# Fitting a minibinder to an AraC-type domain

An arginine stands out from one strand of this target, its long, charged side chain close to a greasy methionine. The target is an AraC-type arabinose-binding/dimerisation domain-containing protein from Xanthomonadaceae, and the binder is a helical protein of 94 residues. All structures and binding changes here come from computational modelling, with nothing measured.

Target sequence: MKTRLSLLLAALAATTLVPAAAHEPPATSAPAPRLADLAPPADGASERKVTPIGQYGATRVMQLQLKAGTTMPAHAAPERVLVVVLAGRGSFGFGTEQVPLHGRQVLHMAPGEEHSVNAETDLDLLLVRIDEATSD

Starting binder: DEFYKKVNKAKRKLFNYFYNGGEKLSKDEVKEIYEVLLEYAEKYSGEEKKLAKIAFEIIFEEISKGSNDLEEIKKKNNISDEYFDAFMYFVFIN

Predicted complex (target, then binder):
Amino acid sequence: MKTRLSLLLAALAATTLVPAAAHEPPATSAPAPRLADLAPPADGASERKVTPIGQYGATRVMQLQLKAGTTMPAHAAPERVLVVVLAGRGSFGFGTEQVPLHGRQVLHMAPGEEHSVNAETDLDLLLVRIDEATSD
Amino acid sequence: DEFYKKVNKAKRKLFNYFYNGGEKLSKDEVKEIYEVLLEYAEKYSGEEKKLAKIAFEIIFEEISKGSNDLEEIKKKNNISDEYFDAFMYFVFIN
């Protein structure tokens, strides 16, 4: 019985040598902001610029800025998406239907709804992605 | 589709790691996220996906070292706006 105590202490000492990669949580991530500024108009060469805004429970908010002439082929997201048009013009395609967009509009897409995107001008969008999947 | 569910879960964990209060990821979780997203990336071709893959490898190496500040990773590794924006779109939007 008494000789087994030293083995337990050795096991505990071995567990304190957990690899460094798992040790300290990064200190630099910030919680989702109560108030956030959106990105200014994009002036880079990229066709698509993504600016994360925050995660608010099951809702993820991101800004997507598309350069004029950018097209995105048909795709679907598993989340419900509200697309708020901040500025510019373009269209979303749903099968054979084309939905023209301009500033000050909100477009809704159901989970799994296939869509395509065409930016006629520089198109500035706020994506509100709502994960309605299970709470696992 | 089970694979697509794995991809969405991986994207969500990575978003929370960088932006939602610093979710801690184990070594095994980092490896799983990397492998799932790499397999997803290999279904695509084209120059944009090539650029995203280059940034992807650099960023995941830094994650494996415990870095969680994406802007600092970009600066430290001299990742161009073109490569970084391709990564952001591919991982978080596509």
């Amino acid at each position: 019985m008494k000789t087994r105590l030293s083995l337990l202490l050795a096991a505990l000492a071995a567990t304190t040598l957990v690899p460094a990669a798992a040790h300290e949580p990064p200190a630099t991530s910030a919680p989702a902001p109560r108030l956030a500024d959106l990105a200014p108009p994009a002036d880079g060469a990229s066709e698509r610029k993504v600016t994360p805004i925050g995660q608010y429970g099951a809702t993820r908010v991101m800004q997507l800025q598309l350069k004029a002439g950018t097209t995105m082929p048909a795709h679907a997201a598993p989340e419900r998406v509200l697309v708020v048009v901040l500025a510019g013009r373009g269209s979303f395609g749903f099968g054979t239907e084309q939905v023209p967009l301009h500033g000050r509009q909100v477009l809704h897409m159901a989970p799994g709804e296939e869509h395509s995107v065409n930016a006629e001008t520089d198109l500035d969008l706020l994506l509100v992605r709502i994960d309605e999947a299970t709470s696992d | 589709d089970e694979f697509y569910k794995k991809v969405n879960k991986a994207k969500r964990k990575l978003f929370n790691y960088f932006y939602n209060g610093g979710e801690k990821l184990s070594k095994d979780e980092v490896k799983e996220i990397y492998e799932v997203l790499l397999e997803y990336a290999e279904k695509y071709s084209g120059e944009e996906k090539k650029l995203a893959k280059i940034a992807f490898e650099i960023i995941f190496e830094e994650i494996s070292k415990g870095s969680n500040d994406l802007e600092e990773i970009k600066k430290k590794n001299n990742i161009s706006d073109e490569y970084f924006d391709a990564f952001m779109y591919f991982v978080f939007i596509n």

Every mutation is in the binder, and each mutant is built on and compared with the best design so far.

## Helices 5 and 1 against the strands

Does binding survive Asp85Gln, in helix 5, intact?

Prediction: Yes, and it improves. Asp85 hydrogen-bonds to target Ser46. In a shifted pose, the longer, neutral glutamine lies along target Arg48 and Lys49 and hydrogen-bonds to the Val50 backbone, so its reach probably suits this strand. Binder Asn8 and Asn20 also gain hydrogen bonds. Gln85 is carried forward.

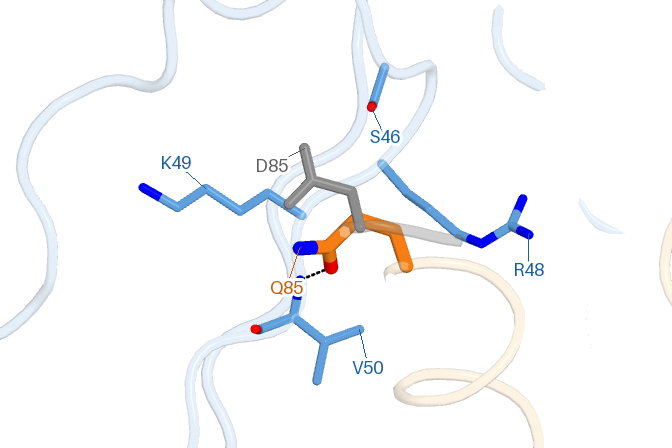
Asp85Gln beside target Ser46, Arg48, Lys49 and Val50, with the old side chain gray, the new one orange and target residues blue. Each close-up shows one of several predicted models, with close polar atoms joined by dashes; the text counts only contacts that most of the models share.

Would Phe15Val, in helix 1, tighten or loosen the grip on the target?

Prediction: Loosen it. The ring spans target Pro52, Gly54, Gln55, Arg60 and Met62. Valine reaches only Gln55 and Arg60, and the pose moves. It seems too small to cover the nonpolar proline and methionine.

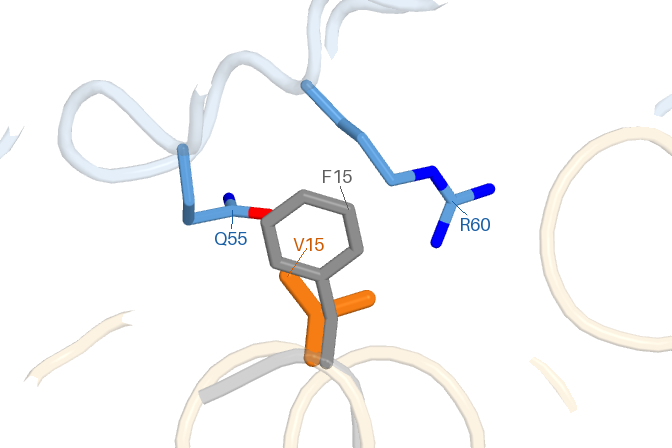
Phe15Val with target Gln55 and Arg60.

## Across the binding face

Would you expect Tyr4Glu + Asn20His + Tyr89Glu + Asn94Val to loosen this binder's hold?

Prediction: Yes, it loosens. In helix 1, Glu4 loses the tyrosine's contact with target Pro78. In helix 5, Glu89 gains a salt bridge to target Arg48 but gives up Leu64, Met72 and a hydrogen bond to His75. Terminal Val94 cannot hydrogen-bond to that histidine either, while loop residue His20 adds a bond to the target's Ala30 backbone. Lost aromatic packing is a plausible cause, though no mutation is isolated.

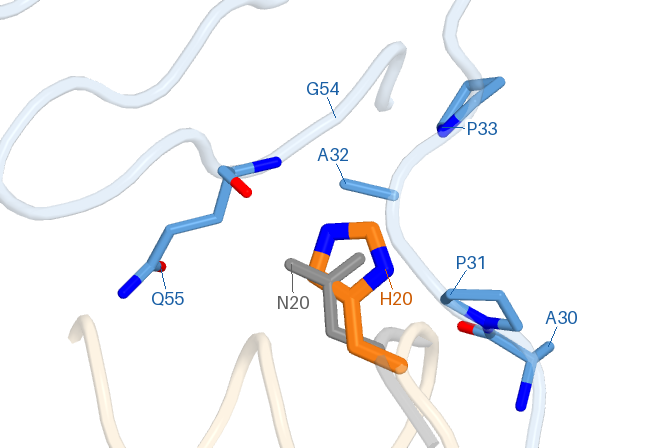
Asn20His near target Ala30, Ala32 and Gln55.

Is binding preserved in the Tyr19Trp + Asn20Glu + Glu48Pro + Asn94Asp mutant?

Prediction: No, it is reduced. Trp19 still meets target Pro52, and Asp94 still bonds to target His75. Glu20 loses the hydrogen bond to the target's Gln55 backbone, and Pro48 forfeits the salt bridge to target Arg48. Proline may also distort helix 3, but the blame cannot be divided.

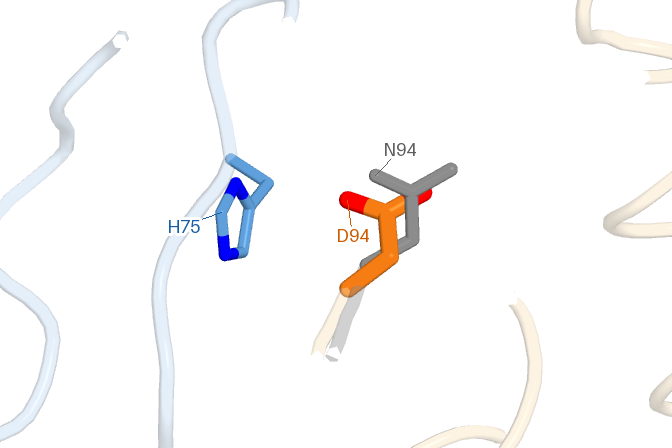
Asn94Asp beside target His75.

Does binding survive Tyr19Lys + Lys75Ile + Gln85Tyr + Ile93Arg intact?

Prediction: No, it weakens sharply, and the model finds no reliable placement for the binder. Ile93, in helix 5, had nestled among target Val50, Met62 and Leu127, a greasy patch that probably suits arginine poorly. The ring against target Pro52 and the Gln85 side-chain hydrogen bond are also removed. Binder Lys75, in helix 4, had no lasting contact.

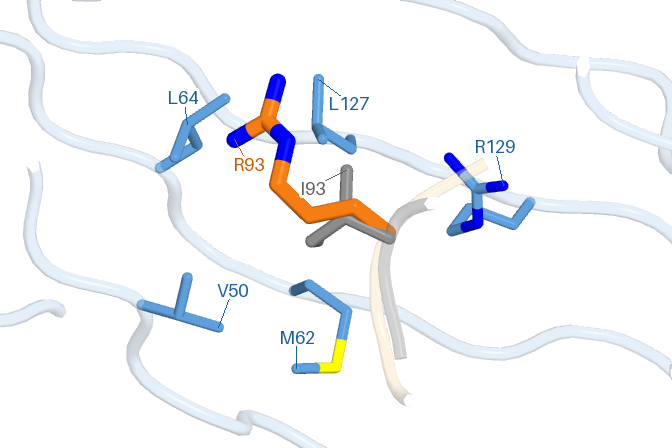
Ile93Arg, overlaid on the earlier pose, with target Val50, Met62, Leu64, Leu127 and Arg129.

Would Phe15Leu + Tyr40Arg + Asp69Glu + Glu72Phe tighten or loosen the grip?

Prediction: Loosen it greatly, leaving the binding position uncertain. Only Phe15 had substantial target contact, as Tyr40 in helix 2 just brushed the target's Ala76–Pro78 loop. Losing the Phe15 ring would fit the valine result, though the other mutations could disturb the fold.

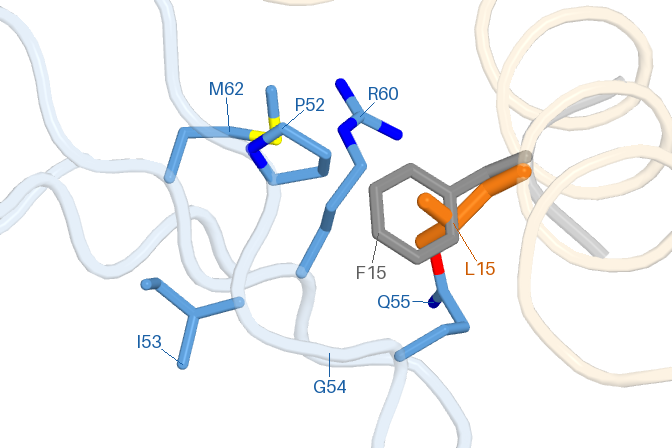
Phe15Leu, overlaid on the earlier pose, with target Pro52, Gly54, Gln55, Arg60 and Met62.

## Helix 1 and its surroundings

Would you expect Lys11Gln, in helix 1, to loosen the hold?

Prediction: Yes, it loosens. Lys11 forms a salt bridge with target Glu79, despite the positive Arg60 and Arg129 nearby. Neutral glutamine loses the bridge and only grazes Arg60. Binder Arg12 takes over Glu79 in a shifted pose but leaves target Gln55. The charge at 11 appears worth the repulsion.

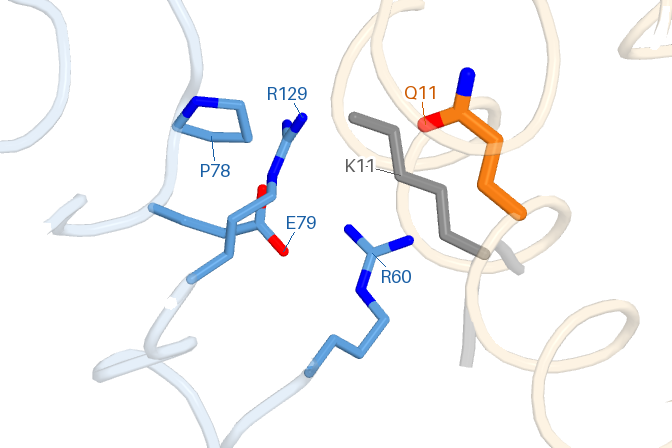
Lys11Gln among target Arg60, Pro78, Glu79 and Arg129.

Is binding preserved in the Glu72Lys mutant, a charge reversal in helix 4?

Prediction: No, it is reduced. Neither side chain stays in touch with the target, so the contacts do not explain this loss.

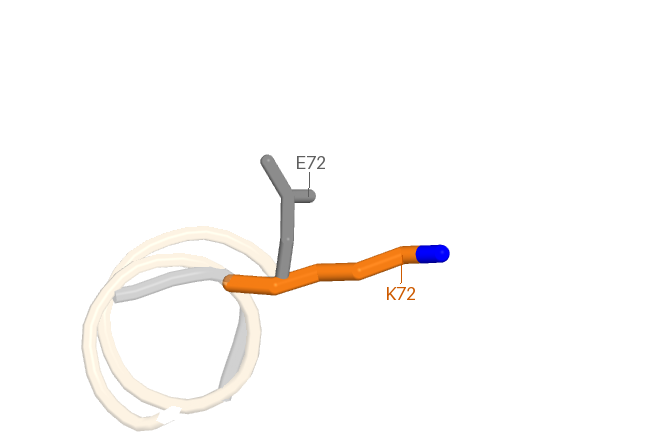
Glu72Lys, with no target residue close enough to draw.

Does binding survive Arg12Ala + Phe18His + Tyr19His + Tyr44Leu intact?

Prediction: No, it weakens. Ala12 keeps little of the arginine's contact with target Gln55, and loop residue Leu44 loses the tyrosine's contact with target His75 and its hydrogen bond to the Ala76 backbone. His18 skims target Pro52, while His19 meets Pro52 and Gly54. The pose shifts, and the losses at 12 and 44 may both contribute.

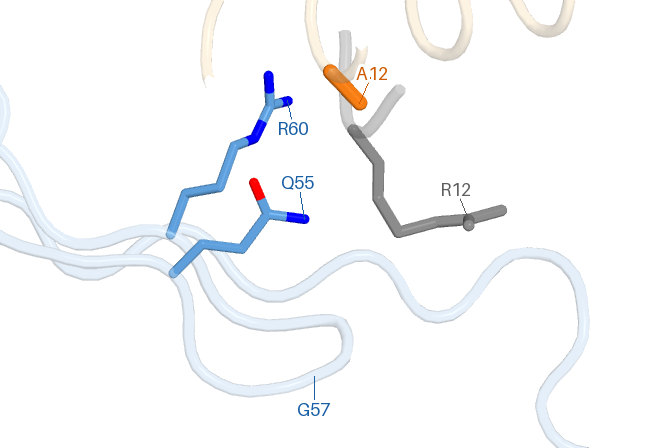
Arg12Ala near target Gln55, Gly57 and Arg60.

## Polar contacts and loops

Would Lys11Arg + Asn20Glu + Glu42Asn + Glu48Asp tighten or loosen the grip?

Prediction: Tighten it greatly. Arg11 and Asp48 retain the salt bridges to target Glu79 and Arg48, respectively, although Asp48 lies near the like charge of target Glu47. Glu20 keeps the bond to the target's Gln55 backbone and adds packing against that residue. Asn42, in helix 2, makes no lasting contact. Binder Arg12 and Asn16 gain hydrogen bonds to target Gln55, and Asn8 gains one to the Pro78 backbone. This richer network may explain the gain, but no single mutation earns the credit, and Asn20Glu also appeared in a losing mutant. All four are carried forward.

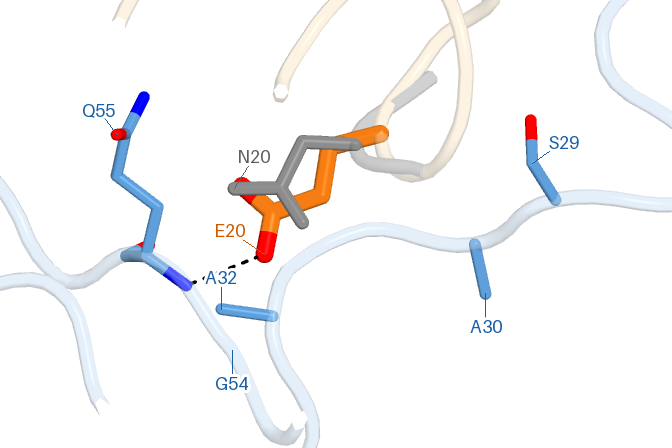
Asn20Glu near target Ala30, Ala32, Gly54 and Gln55.

Would you expect Gly66Ile, in the loop after helix 3, to loosen the hold?

Prediction: Yes, and by a lot. Neither residue makes steady target contact, though binder Asn16 loses its bond to target Gln55. The contacts hardly explain so large a drop. Perhaps the loop needs a backbone shape that glycine allows and branched isoleucine resists.

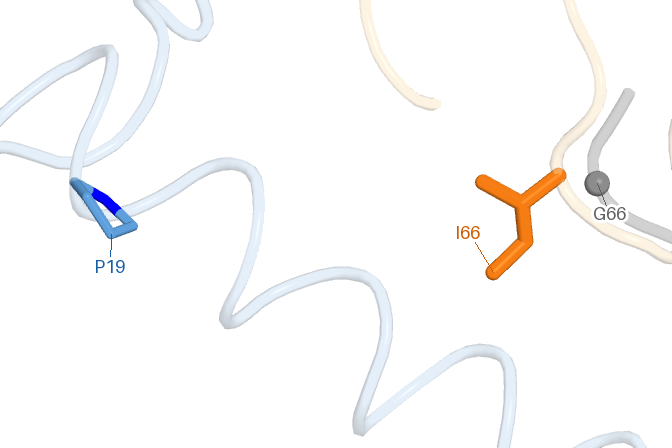
Gly66Ile with target Pro19.

Is binding preserved in the Asn16Pro + Ile63Thr + Lys65Tyr + Phe92Leu mutant?

Prediction: No, it is greatly reduced, with no dependable model of the complex. Pro16 removes the side chain that bonded to target Gln55 and may kink helix 1. Phe92, in helix 5, had rested against target Met62, its backbone bonding to Arg60 and Arg129. Either change could matter, as could those at 63 and 65 in helix 3, which had no steady target contact.

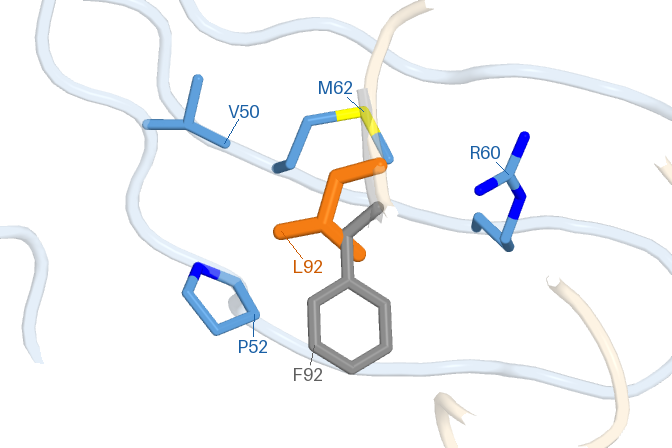
Phe92Leu near target Val50, Pro52, Arg60 and Met62.

Does binding survive Arg12Gln, in helix 1, intact?

Prediction: Yes, essentially intact. Glutamine still lies against target Gln55 and replaces the salt bridge to Asp131 with a hydrogen bond, suggesting that a long polar side chain suffices. The best design so far keeps Arg12.

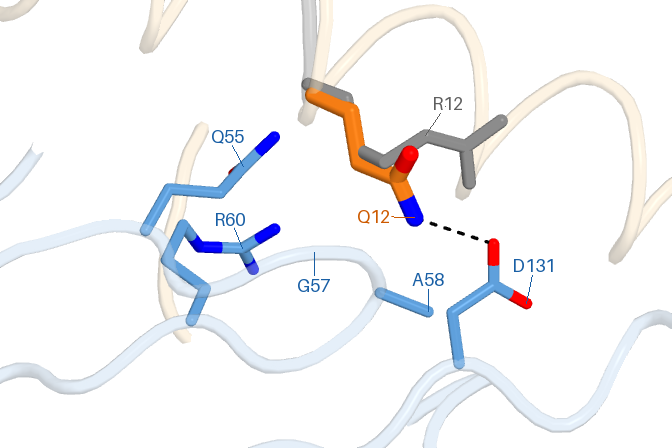
Arg12Gln near target Gln55, Arg60 and Asp131.

Would Asn94Gly, at the binder's C-terminus, tighten or loosen the grip?

Prediction: Neither, likely. Asparagine leans on target His75, which glycine only brushes. Binder Ile93 gains contact with target Leu64, while Asn16 loses its bond to Gln55. The terminal side chain seems dispensable, but Asn94 stays.

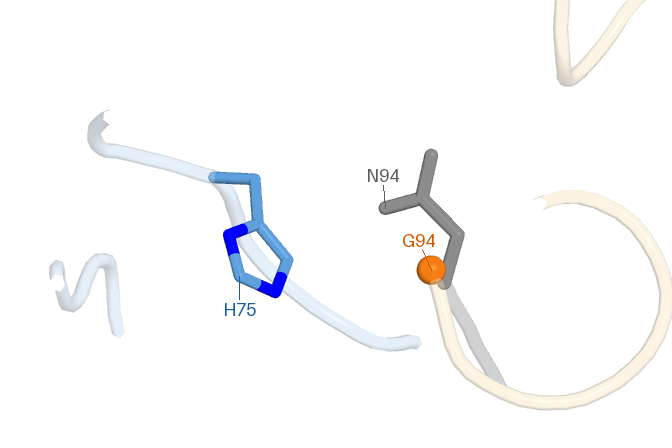
Asn94Gly beside target His75.

Would you expect Glu20Ile, in the loop after helix 1, to loosen the hold?

Prediction: Yes, it loosens. Isoleucine touches target Pro31 and Gln55, but its side chain cannot hydrogen-bond to the Gln55 backbone as glutamate did. The pose shifts, and binder Arg12 and Asn16 lose their bonds to Gln55 too. A polar residue here probably helps secure that network.

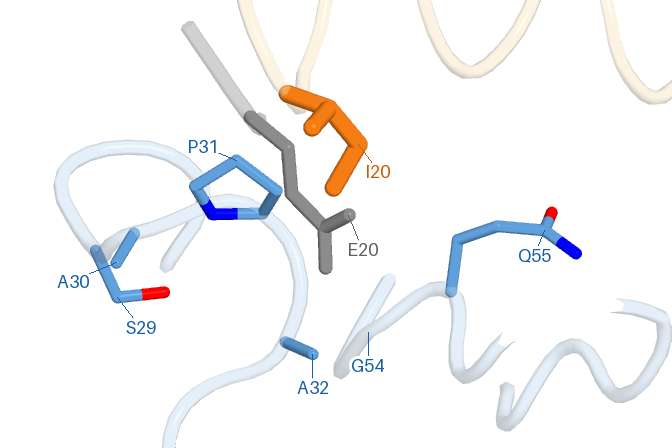
Glu20Ile near target Pro31, Ala32 and Gln55.

## Rings against the target's prolines

Is binding preserved in the Tyr19Phe mutant, at the end of helix 1?

Prediction: Preserved and improved. Both rings rest against target Pro52, so the contacts alone do not explain the gain. The hydroxyl had no target hydrogen bond, and dropping it may suit this nonpolar spot. Phe19 is carried forward.

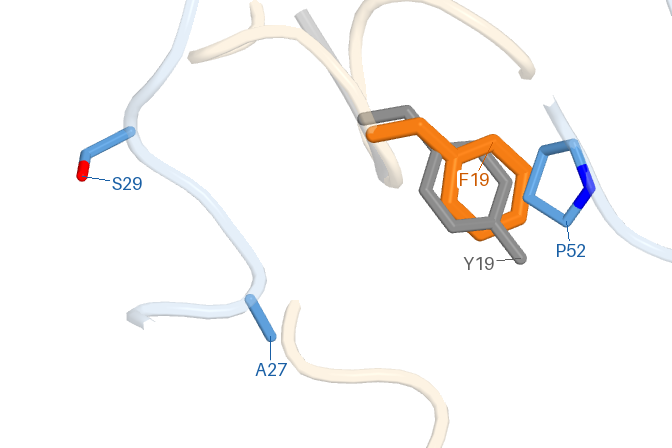
Tyr19Phe near target Ala27, Ser29 and Pro52.

Does binding survive Tyr4Phe, near the start of helix 1, intact?

Prediction: Yes, about unchanged. Either ring lies against target Pro78 and Gly112, so the hydroxyl appears to matter little. Tyr4 stays.

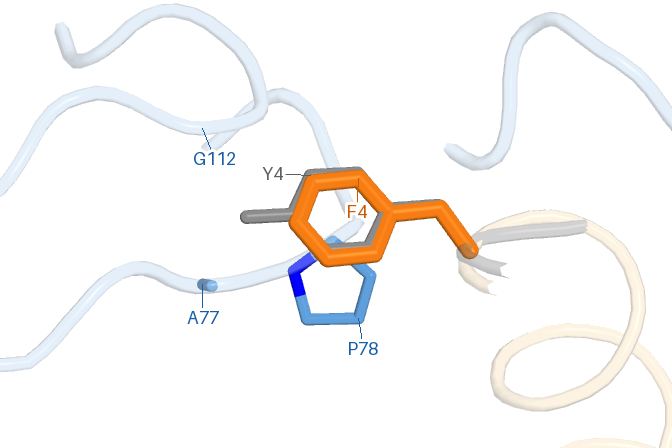
Tyr4Phe near target Ala77, Pro78 and Gly112.

## What this target wants

The best design overall carries Lys11Arg + Tyr19Phe + Asn20Glu + Glu42Asn + Glu48Asp + Asp85Gln. It is predicted to bind far better than the starting design, with a confidently modelled interface.

Final binder: DEFYKKVNKARRKLFNYFFEGGEKLSKDEVKEIYEVLLEYANKYSGEDKKLAKIAFEIIFEEISKGSNDLEEIKKKNNISDEYFQAFMYFVFIN

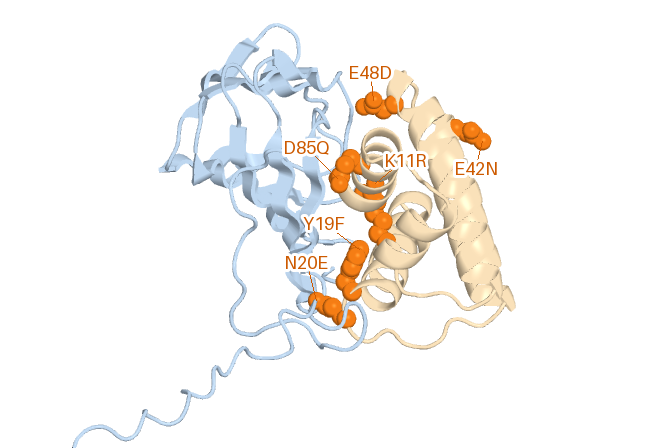
The final complex, with the target pale blue, the binder pale orange and side chains that differ from the start as orange spheres.

The predictions favor nonpolar cover from helices 1 and 5: phenylalanine at binder position 15 across target Pro52, Arg60 and Met62, and another at 19 against Pro52. Binder Tyr89, Phe92 and Ile93 cover the patch around target Val50, Met62 and Leu64, although they were changed only alongside other mutations.

Around this core, the predictions favor glutamine at binder position 85 to reach the target's Val50 backbone, a positive charge at 11 facing Glu79, and a hydrogen-bonding side chain at 20 beside Gln55. An acid at 48 pairs with target Arg48, though its value is not isolated. Binder position 12 accepts arginine or glutamine, 4 accepts tyrosine or phenylalanine, and 94 can do without a side chain.

The predictions argue against shrinking Phe15, neutralizing position 11 or making 20 hydrophobic and, less certainly, against prolines in the helices or charges in the nonpolar patch. They also favor keeping binder Gly66 and Glu72, where mutations weaken modelled binding even without steady target contact.